The target is a NifU family protein from Actinomycetes: MSEHEAEINEVVGAMNELVARDGGKVSVLGYEEAAARLQLDYDTGRNAECETCLITPDTLRDFVKEGLRSRGVAVADVVVHPS

The starting binder is an antibody Fv, with VH and VL each numbered sequentially: VH: EVQLQQSGTVLARPGASVKMSCKASGYTFTSYDMHWVKQRPGQGLEWIGTINPYSGTTSYNQKFKGKAKLTAVTSASTAYMEVSSLTNEDSAVYYCTRALTRGSPALSYWGQGTSVTVSS VL: DVLMTQTPLSLPVSLGDQASISCRSSQSRFKEFLWLFLEWYLQKPGQSPKLLIYKASNRASGVPDRFSGSGSGTDFTLKISRVEAEDLGVYYCFQSLFDLTFGGGTKLEIK

Here is the predicted structure of the unmutated complex.
Amino acid sequence: MSEHEAEINEVVGAMNELVARDGGKVSVLGYEEAAARLQLDYDTGRNAECETCLITPDTLRDFVKEGLRSRGVAVADVVVHPS
Amino acid sequence: EVQLQQSGTVLARPGASVKMSCKASGYTFTSYDMHWVKQRPGQGLEWIGTINPYSGTTSYNQKFKGKAKLTAVTSASTAYMEVSSLTNEDSAVYYCTRALTRGSPALSYWGQGTSVTVSS
Amino acid sequence: DVLMTQTPLSLPVSLGDQASISCRSSQSRFKEFLWLFLEWYLQKPGQSPKLLIYKASNRASGVPDRFSGSGSGTDFTLKISRVEAEDLGVYYCFQSLFDLTFGGGTKLEIK
């Protein structure tokens, strides 16, 4: 891991605190430094059983991007791979 | 319709334990977290903890770790809370409450409360 | 530990008045998400609490539109545009971003 590893781990850790109650899990697949692109896996757990669950893949992308920006890390892109 | 039916009033001695129940009906019991809330007479609400009845996973307010124990029996659609080593500070109404949606702790459905009085 | 501070502690009103209740969180990390996990509850005398507002501004089912919630960051407000007798009781804010904590309550009562 390279630049921003601490900030990425902190933000992903916080997302895992939020999704864990539904059995969800977020994992870092990789960070592409040249493109400033963060690749995430999001296992939504039992989210399909909850029509109004708060954390969708699009919501997760937005939360991670904003959480990184708040920590001085401006990534070009966050790609969430739902599973 | 969603209903949470709590067990009746408890009169207890200091040092004893009490186990109260919350029977759920009108929804799939394992699909929603169950929360417990304490309210002392004339005072505000305190969150005690939550249980995921599907996995049995619990989370507690640090103040209540070791004081409260949350369990669930899925075949009976019933959540339980045991409060141990009772003191006068444990005299309160205890509510069970169900979240609005899974993953959101917005507490939409409330039981009628179980009153616990610990003799002084 | 997160503290949820409500002001005022007691709010005497005449029926028909506008009422405003403030809630402030001591949450520091990820406070930009707090509004998603911010609710308001009303407990009328002798009753269980009832959900009024979730996600800072969404009214729960059956809640009249004279109730409105607003706020961002760590500062939130509940407003009642015209207080009715059925609105009397104690109002609690609640956050569930990591620490699940109620505010101390605001008693809405008749002058």

Every structure here, and every gain, loss or tie in binding, is a computational estimate rather than a measurement.

## Mutant 1: VL Lys55

How does VL p.Lys55Asn change affinity for the target? It probably leaves it about the same. Neither lysine nor asparagine at this CDR-L2 position keeps a steady hold on the target, so the charge seems dispensable. The starting design remains the running best.

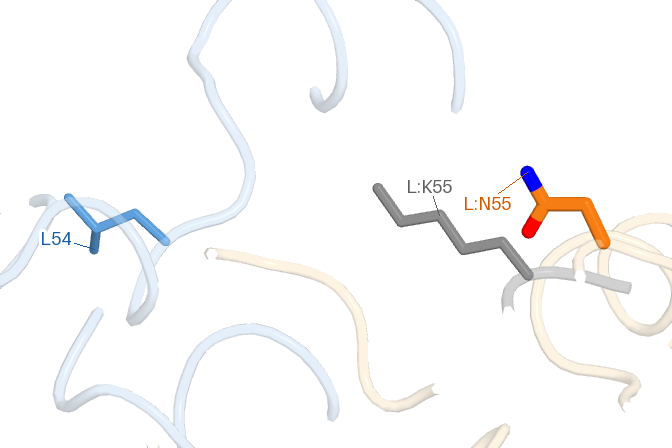
VL p.Lys55Asn, with the old side chain in gray, the new one in orange and target Leu54 in blue. Throughout, dashed lines are the polar contacts of just the one model drawn; the text goes by what most predictions agree on, which may be fewer bonds.

## Mutant 2: VH Asp33

Does VH p.Asp33Phe impair binding? Yes, binding is predicted to suffer. The CDR-H1 aspartate only grazes target Arg21, and with phenylalanine the complex cannot be modelled reliably. A bulky ring may suit this charged neighbourhood poorly.

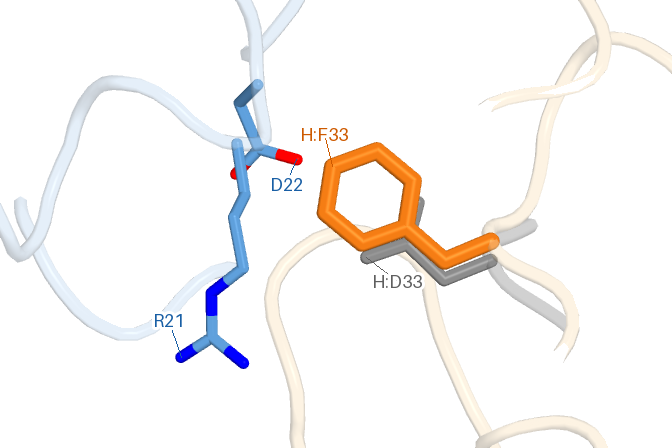
VH p.Asp33Phe, laid onto the earlier pose, with target Arg21 and Asp22.

## Mutant 3: VH Thr101 and VL Phe30

Is the mutant with VH p.Thr101Val and VL p.Phe30Tyr a stronger binder than the running best? No, it is predicted to be weaker. Thr101 in CDR-H3 just brushes target Thr52, while Phe30 in CDR-L1 rests against the target's helical residues Val11, Ala14 and Arg71. The mutant has no dependable pose, and we cannot yet blame either substitution.

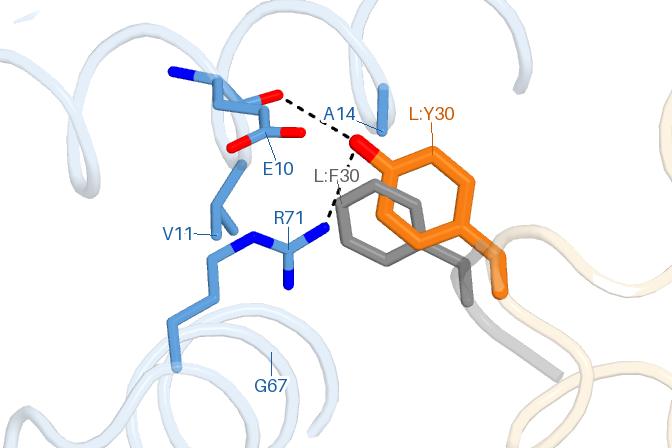
VL p.Phe30Tyr with target Glu10, Val11, Ala14, Gly67 and Arg71.

## Mutant 4: VH Thr101 and VL Leu100

Would VH p.Thr101Leu with VL p.Leu100Tyr bind any differently from the running best? Yes, more strongly, by prediction, and both substitutions are carried forward. VH Thr101 hardly reaches target Thr52, whereas leucine fits against both Thr52 and Leu54. In CDR-L3, VL Leu100 skims target Arg21, whereas tyrosine lies along it and forms a hydrogen bond.

The neighbours respond too: VH Arg102 gains backbone-to-backbone hydrogen bonds with target Thr52 and Leu54, and VH Ser104 meets Leu54. The longer nonpolar side chain may seat CDR-H3 against this target loop, but the gain belongs to the pair.

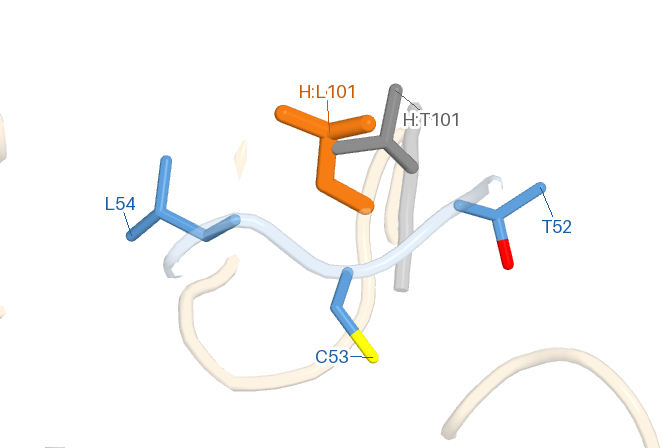
VH p.Thr101Leu with target Thr52, Cys53 and Leu54, the old binder laid onto the new pose.

## Mutant 5: VL Lys31

Does VL p.Lys31Glu show enhanced affinity over the running best? Yes, computed affinity is enhanced, and this becomes the running best. Neither side chain contacts the target steadily, although neighbouring VL Glu32 now leans on target Glu66. The charge reversal may act indirectly; the contacts do not settle how.

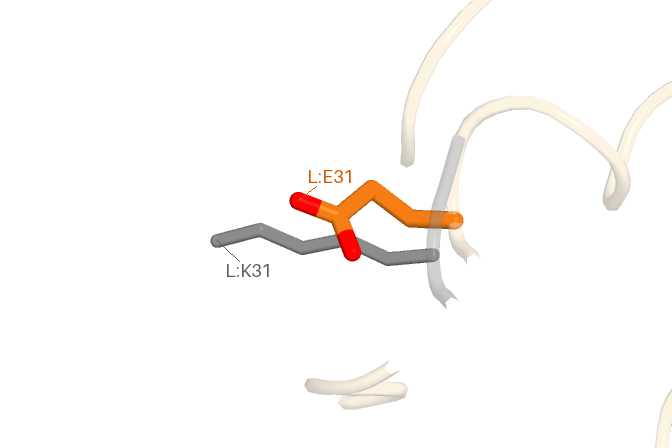
VL p.Lys31Glu, with no target residue near enough to draw.

## Mutant 6: VH Arg102 and VL Phe30

Is VH p.Arg102Trp with VL p.Phe30Arg enhancing, neutral or detrimental? Strongly detrimental to predicted affinity. Besides its backbone bonds, VH Arg102 forms a salt bridge with target Asp22 and lies against Cys50 and Cys53. VL Phe30 covers target Glu10, Val11, Ala14 and Arg71.

No trustworthy pose emerges for the mutant. Tryptophan cannot form that salt bridge, and arginine brings charge to a partly nonpolar patch, so either could be responsible.

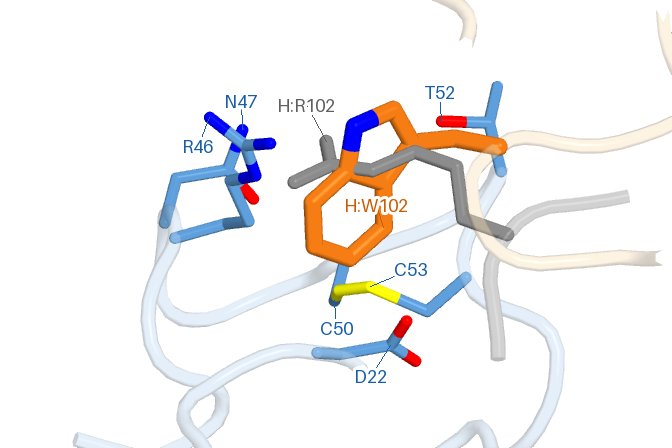
VH p.Arg102Trp with target Asp22, Arg46, Cys50, Thr52 and Cys53.

## Mutant 7: VH Ser104

What does VH p.Ser104Phe do to affinity? It is expected to lower it sharply. Serine and phenylalanine both sit against target Leu54, so the contacts leave the drop unexplained. Perhaps this part of CDR-H3 accommodates a large ring poorly.

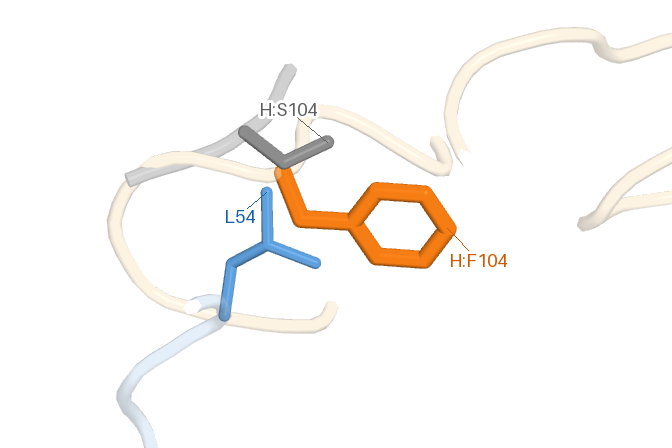
VH p.Ser104Phe with target Leu54.

## Mutant 8: VH Ser104 and VL Phe37

Do VH p.Ser104Ala and VL p.Phe37Gln together impair binding? Yes, modelled binding is severely impaired. Alanine gives up serine's contact with target Leu54, and glutamine meets target Phe63 instead of the Leu18 and Leu54 that phenylalanine spans.

The binder shifts, and VH Arg102 loses its backbone bonds. New contacts, including a salt bridge from VL Lys55 to target Asp62, do not compensate. Removing a ring from between two leucines is a plausible cause, though the substitutions are not separated.

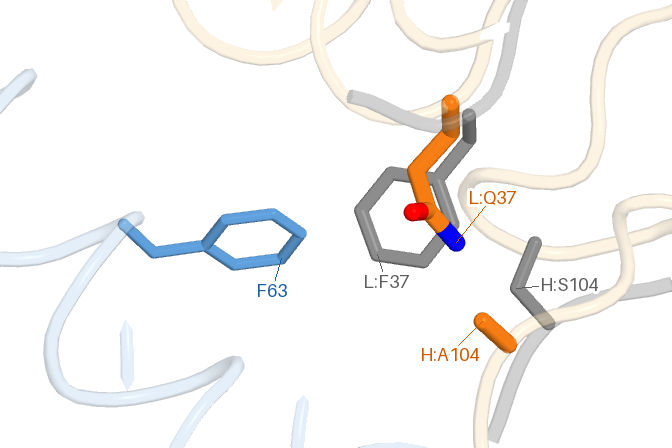
VL p.Phe37Gln and VH p.Ser104Ala with target Phe63, the old binder laid onto the new pose.

## Mutant 9: VH Leu101

Is VH p.Leu101Ser a stronger binder than the running best? No, it is predicted to be far weaker. Serine keeps neither of leucine's contacts with target Thr52 and Leu54. The backbone bonds of VH Arg102 disappear, and VH Pro105 touches target Leu54 in place of VH Ser104. This single substitution supports the idea that leucine holds the two loops together.

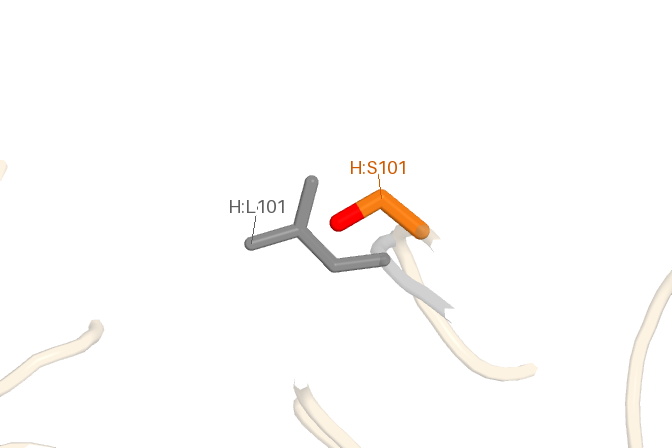
VH p.Leu101Ser, the old binder laid onto the new pose, with no target residue near enough to draw.

## Mutant 10: VL Phe37

Would VL p.Phe37Tyr bind any differently from the running best? Yes, much more weakly, as modelled. The ring leaves target Leu18 and Leu54 for Ile55 and Phe63, the pose moves, and VH Arg102 again loses its backbone bonds. Tyrosine adds only a hydroxyl, but taken with glutamine it suggests that this hydrophobic site disfavors polar groups.

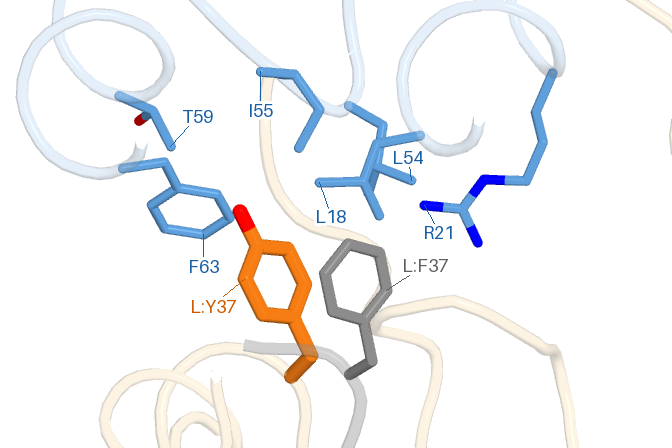
VL p.Phe37Tyr with target Leu18, Arg21, Leu54, Ile55, Thr59 and Phe63.

## Mutant 11: VH Leu101

Does VH p.Leu101Asn show enhanced affinity? No, predicted affinity is greatly diminished. Leucine's contacts with target Thr52 and Leu54 vanish, along with the VH Arg102 backbone bonds and the VH Ser104 contact. Asparagine is roughly leucine's shape but polar, so nonpolar character appears to matter as well as reach.

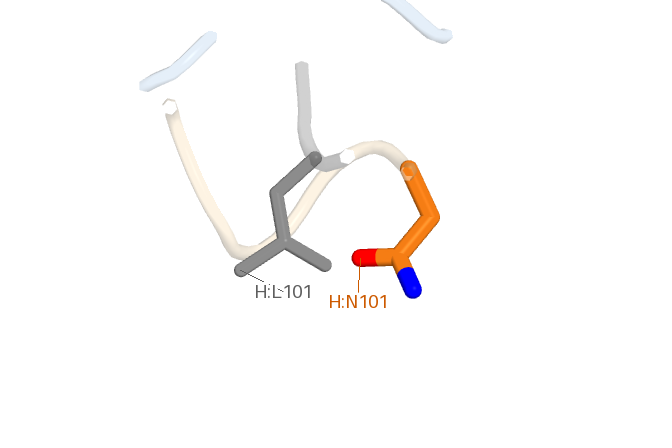
VH p.Leu101Asn, the old binder laid onto the new pose, with no target residue in drawing range.

## Mutant 12: VL Phe30

How should we classify VL p.Phe30Tyr alone: enhancing, neutral or detrimental? Highly detrimental to computed affinity. Tyrosine keeps target Ala14 and hydrogen-bonds to Arg71, but trades Glu10 and Val11 for Met15 and Gly67. VL Glu32 loses its salt bridge to target Arg71, and VL Phe33 lets go of target Met15 and Gly67. Accommodating the hydroxyl seems to cost CDR-L1 more than the new bond returns.

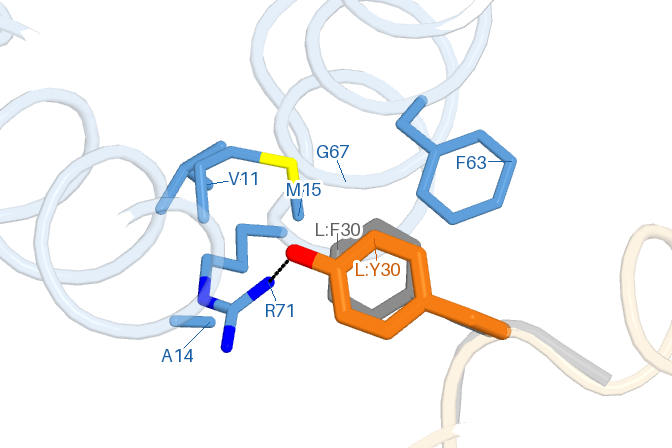
VL p.Phe30Tyr with target Val11, Ala14, Met15, Gly67 and Arg71, the old binder laid onto the new pose.

## Mutant 13: VL Leu36

How does VL p.Leu36Tyr change affinity? It is predicted to raise it, giving a new running best. Leucine touches target Leu54 and Phe63. Tyrosine keeps both, reaches Ile55 and Thr59, and hydrogen-bonds to Thr59 and the Leu54 backbone. VL Phe37 also gains contact with target Phe63 as VL Trp35 loses it. Here the hydroxyl apparently finds partners without pulling the ring off its hydrophobic seat.

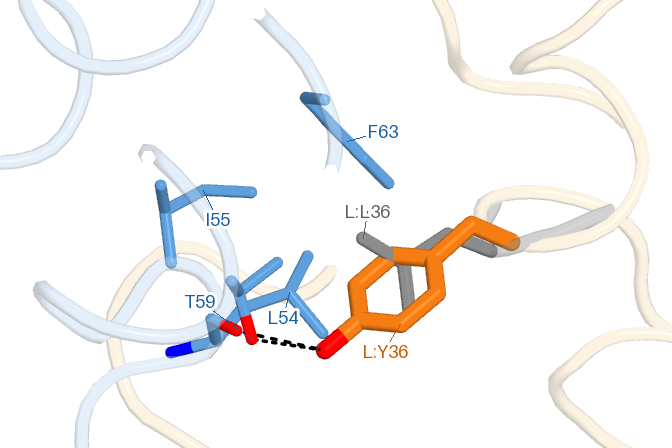
VL p.Leu36Tyr with target Leu54, Ile55, Thr59 and Phe63.

## Mutant 14: VH Ser104 and VL Tyr36

Does combining VH p.Ser104Glu with VL p.Tyr36Arg impair binding? Yes, predicted binding is impaired. Glutamate retains only a glancing version of serine's contact with target Leu54. Arginine keeps the bond to the Leu54 backbone and the contact with target Phe63, but abandons Ile55 and Thr59. VH Arg102 also loses its bond to target Thr52. Either substitution could account for the decline.

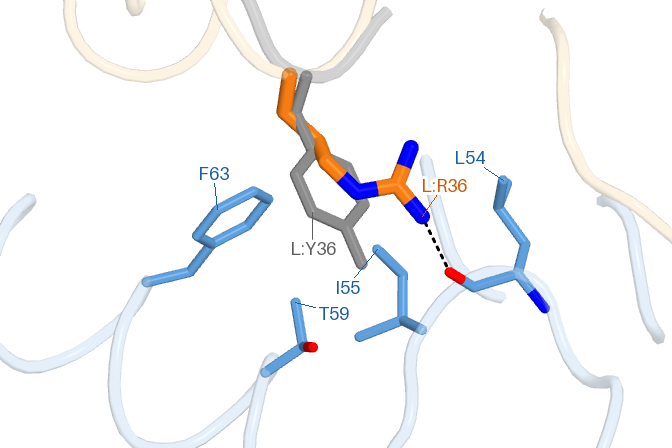
VL p.Tyr36Arg with target Leu54, Ile55, Thr59 and Phe63.

## Mutant 15: VH Ala106

Is VH p.Ala106Pro a stronger binder than the running best? No, it is computed to be about equivalent. Neither residue engages the target steadily, and CDR-H3 seems to tolerate proline's restricted backbone here. Alanine stays.

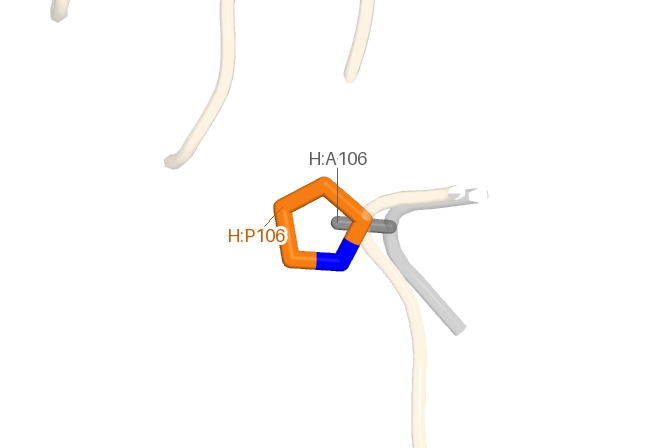
VH p.Ala106Pro, with no target residue close enough to show.

## Mutant 16: VL Lys55 and VL Phe98

Would VL p.Lys55Tyr with VL p.Phe98Val bind any differently? Yes, it is expected to bind far more weakly. Phe98 in CDR-L3 lies across target Ala14, Glu17 and Leu18, while Lys55 only grazes target Leu54, and neither replacement makes a lasting contact. VL Phe30 also slips off target Glu10 and Val11, and VH Leu101 off target Thr52. The lost ring is the likelier cause, since position 55 tolerates asparagine, but no mutant isolates it.

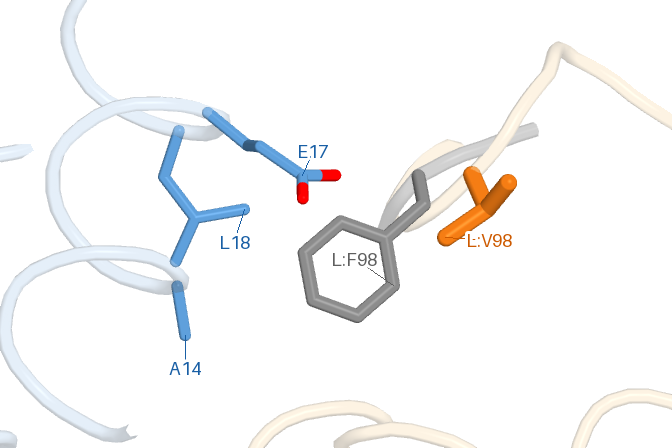
VL p.Phe98Val with target Ala14, Glu17 and Leu18.

## What does this target want?

The overall best is mutant 13, which carries VH p.Thr101Leu with VL p.Lys31Glu, p.Leu36Tyr and p.Leu100Tyr. Its interface is confidently modelled, and it is predicted to bind far better than the start.

Its sequence is: VH: EVQLQQSGTVLARPGASVKMSCKASGYTFTSYDMHWVKQRPGQGLEWIGTINPYSGTTSYNQKFKGKAKLTAVTSASTAYMEVSSLTNEDSAVYYCTRALLRGSPALSYWGQGTSVTVSS VL: DVLMTQTPLSLPVSLGDQASISCRSSQSRFEEFLWYFLEWYLQKPGQSPKLLIYKASNRASGVPDRFSGSGSGTDFTLKISRVEAEDLGVYYCFQSLFDYTFGGGTKLEIK

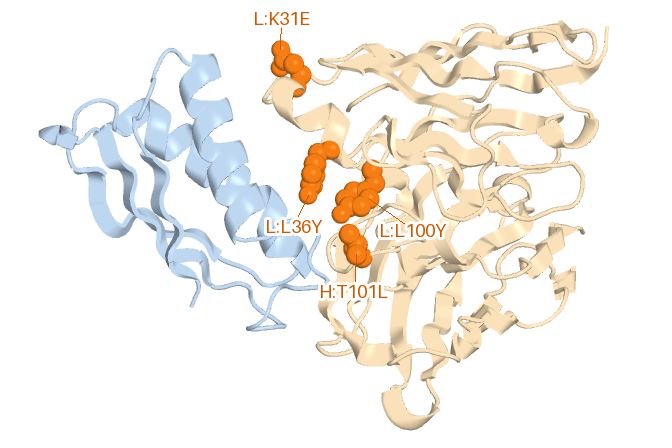
The final complex, with the target pale blue, the binder pale orange and the side chains that differ from the start as orange spheres.

Against the target's helices, the predictions favor plain aromatic rings: VL Phe30 over Val11 and Ala14, VL Phe37 reaching from Leu18 to the loop's Leu54, and probably VL Phe98. They favor tyrosine where it adds hydrogen bonds while keeping existing contacts: VL Tyr36 by target Leu54 and Thr59 and, with less direct evidence, VL Tyr100 by target Arg21. VL Glu31 is preferred to lysine for unclear reasons.

Along the target's Thr52 to Leu54 loop, they favor nonpolar VH Leu101, the backbone pairing of VH Arg102, and serine at VH 104. They argue against polar side chains at VH 101, bulky rings at VH 33 and 104, and an added hydroxyl at VL 30 or 37.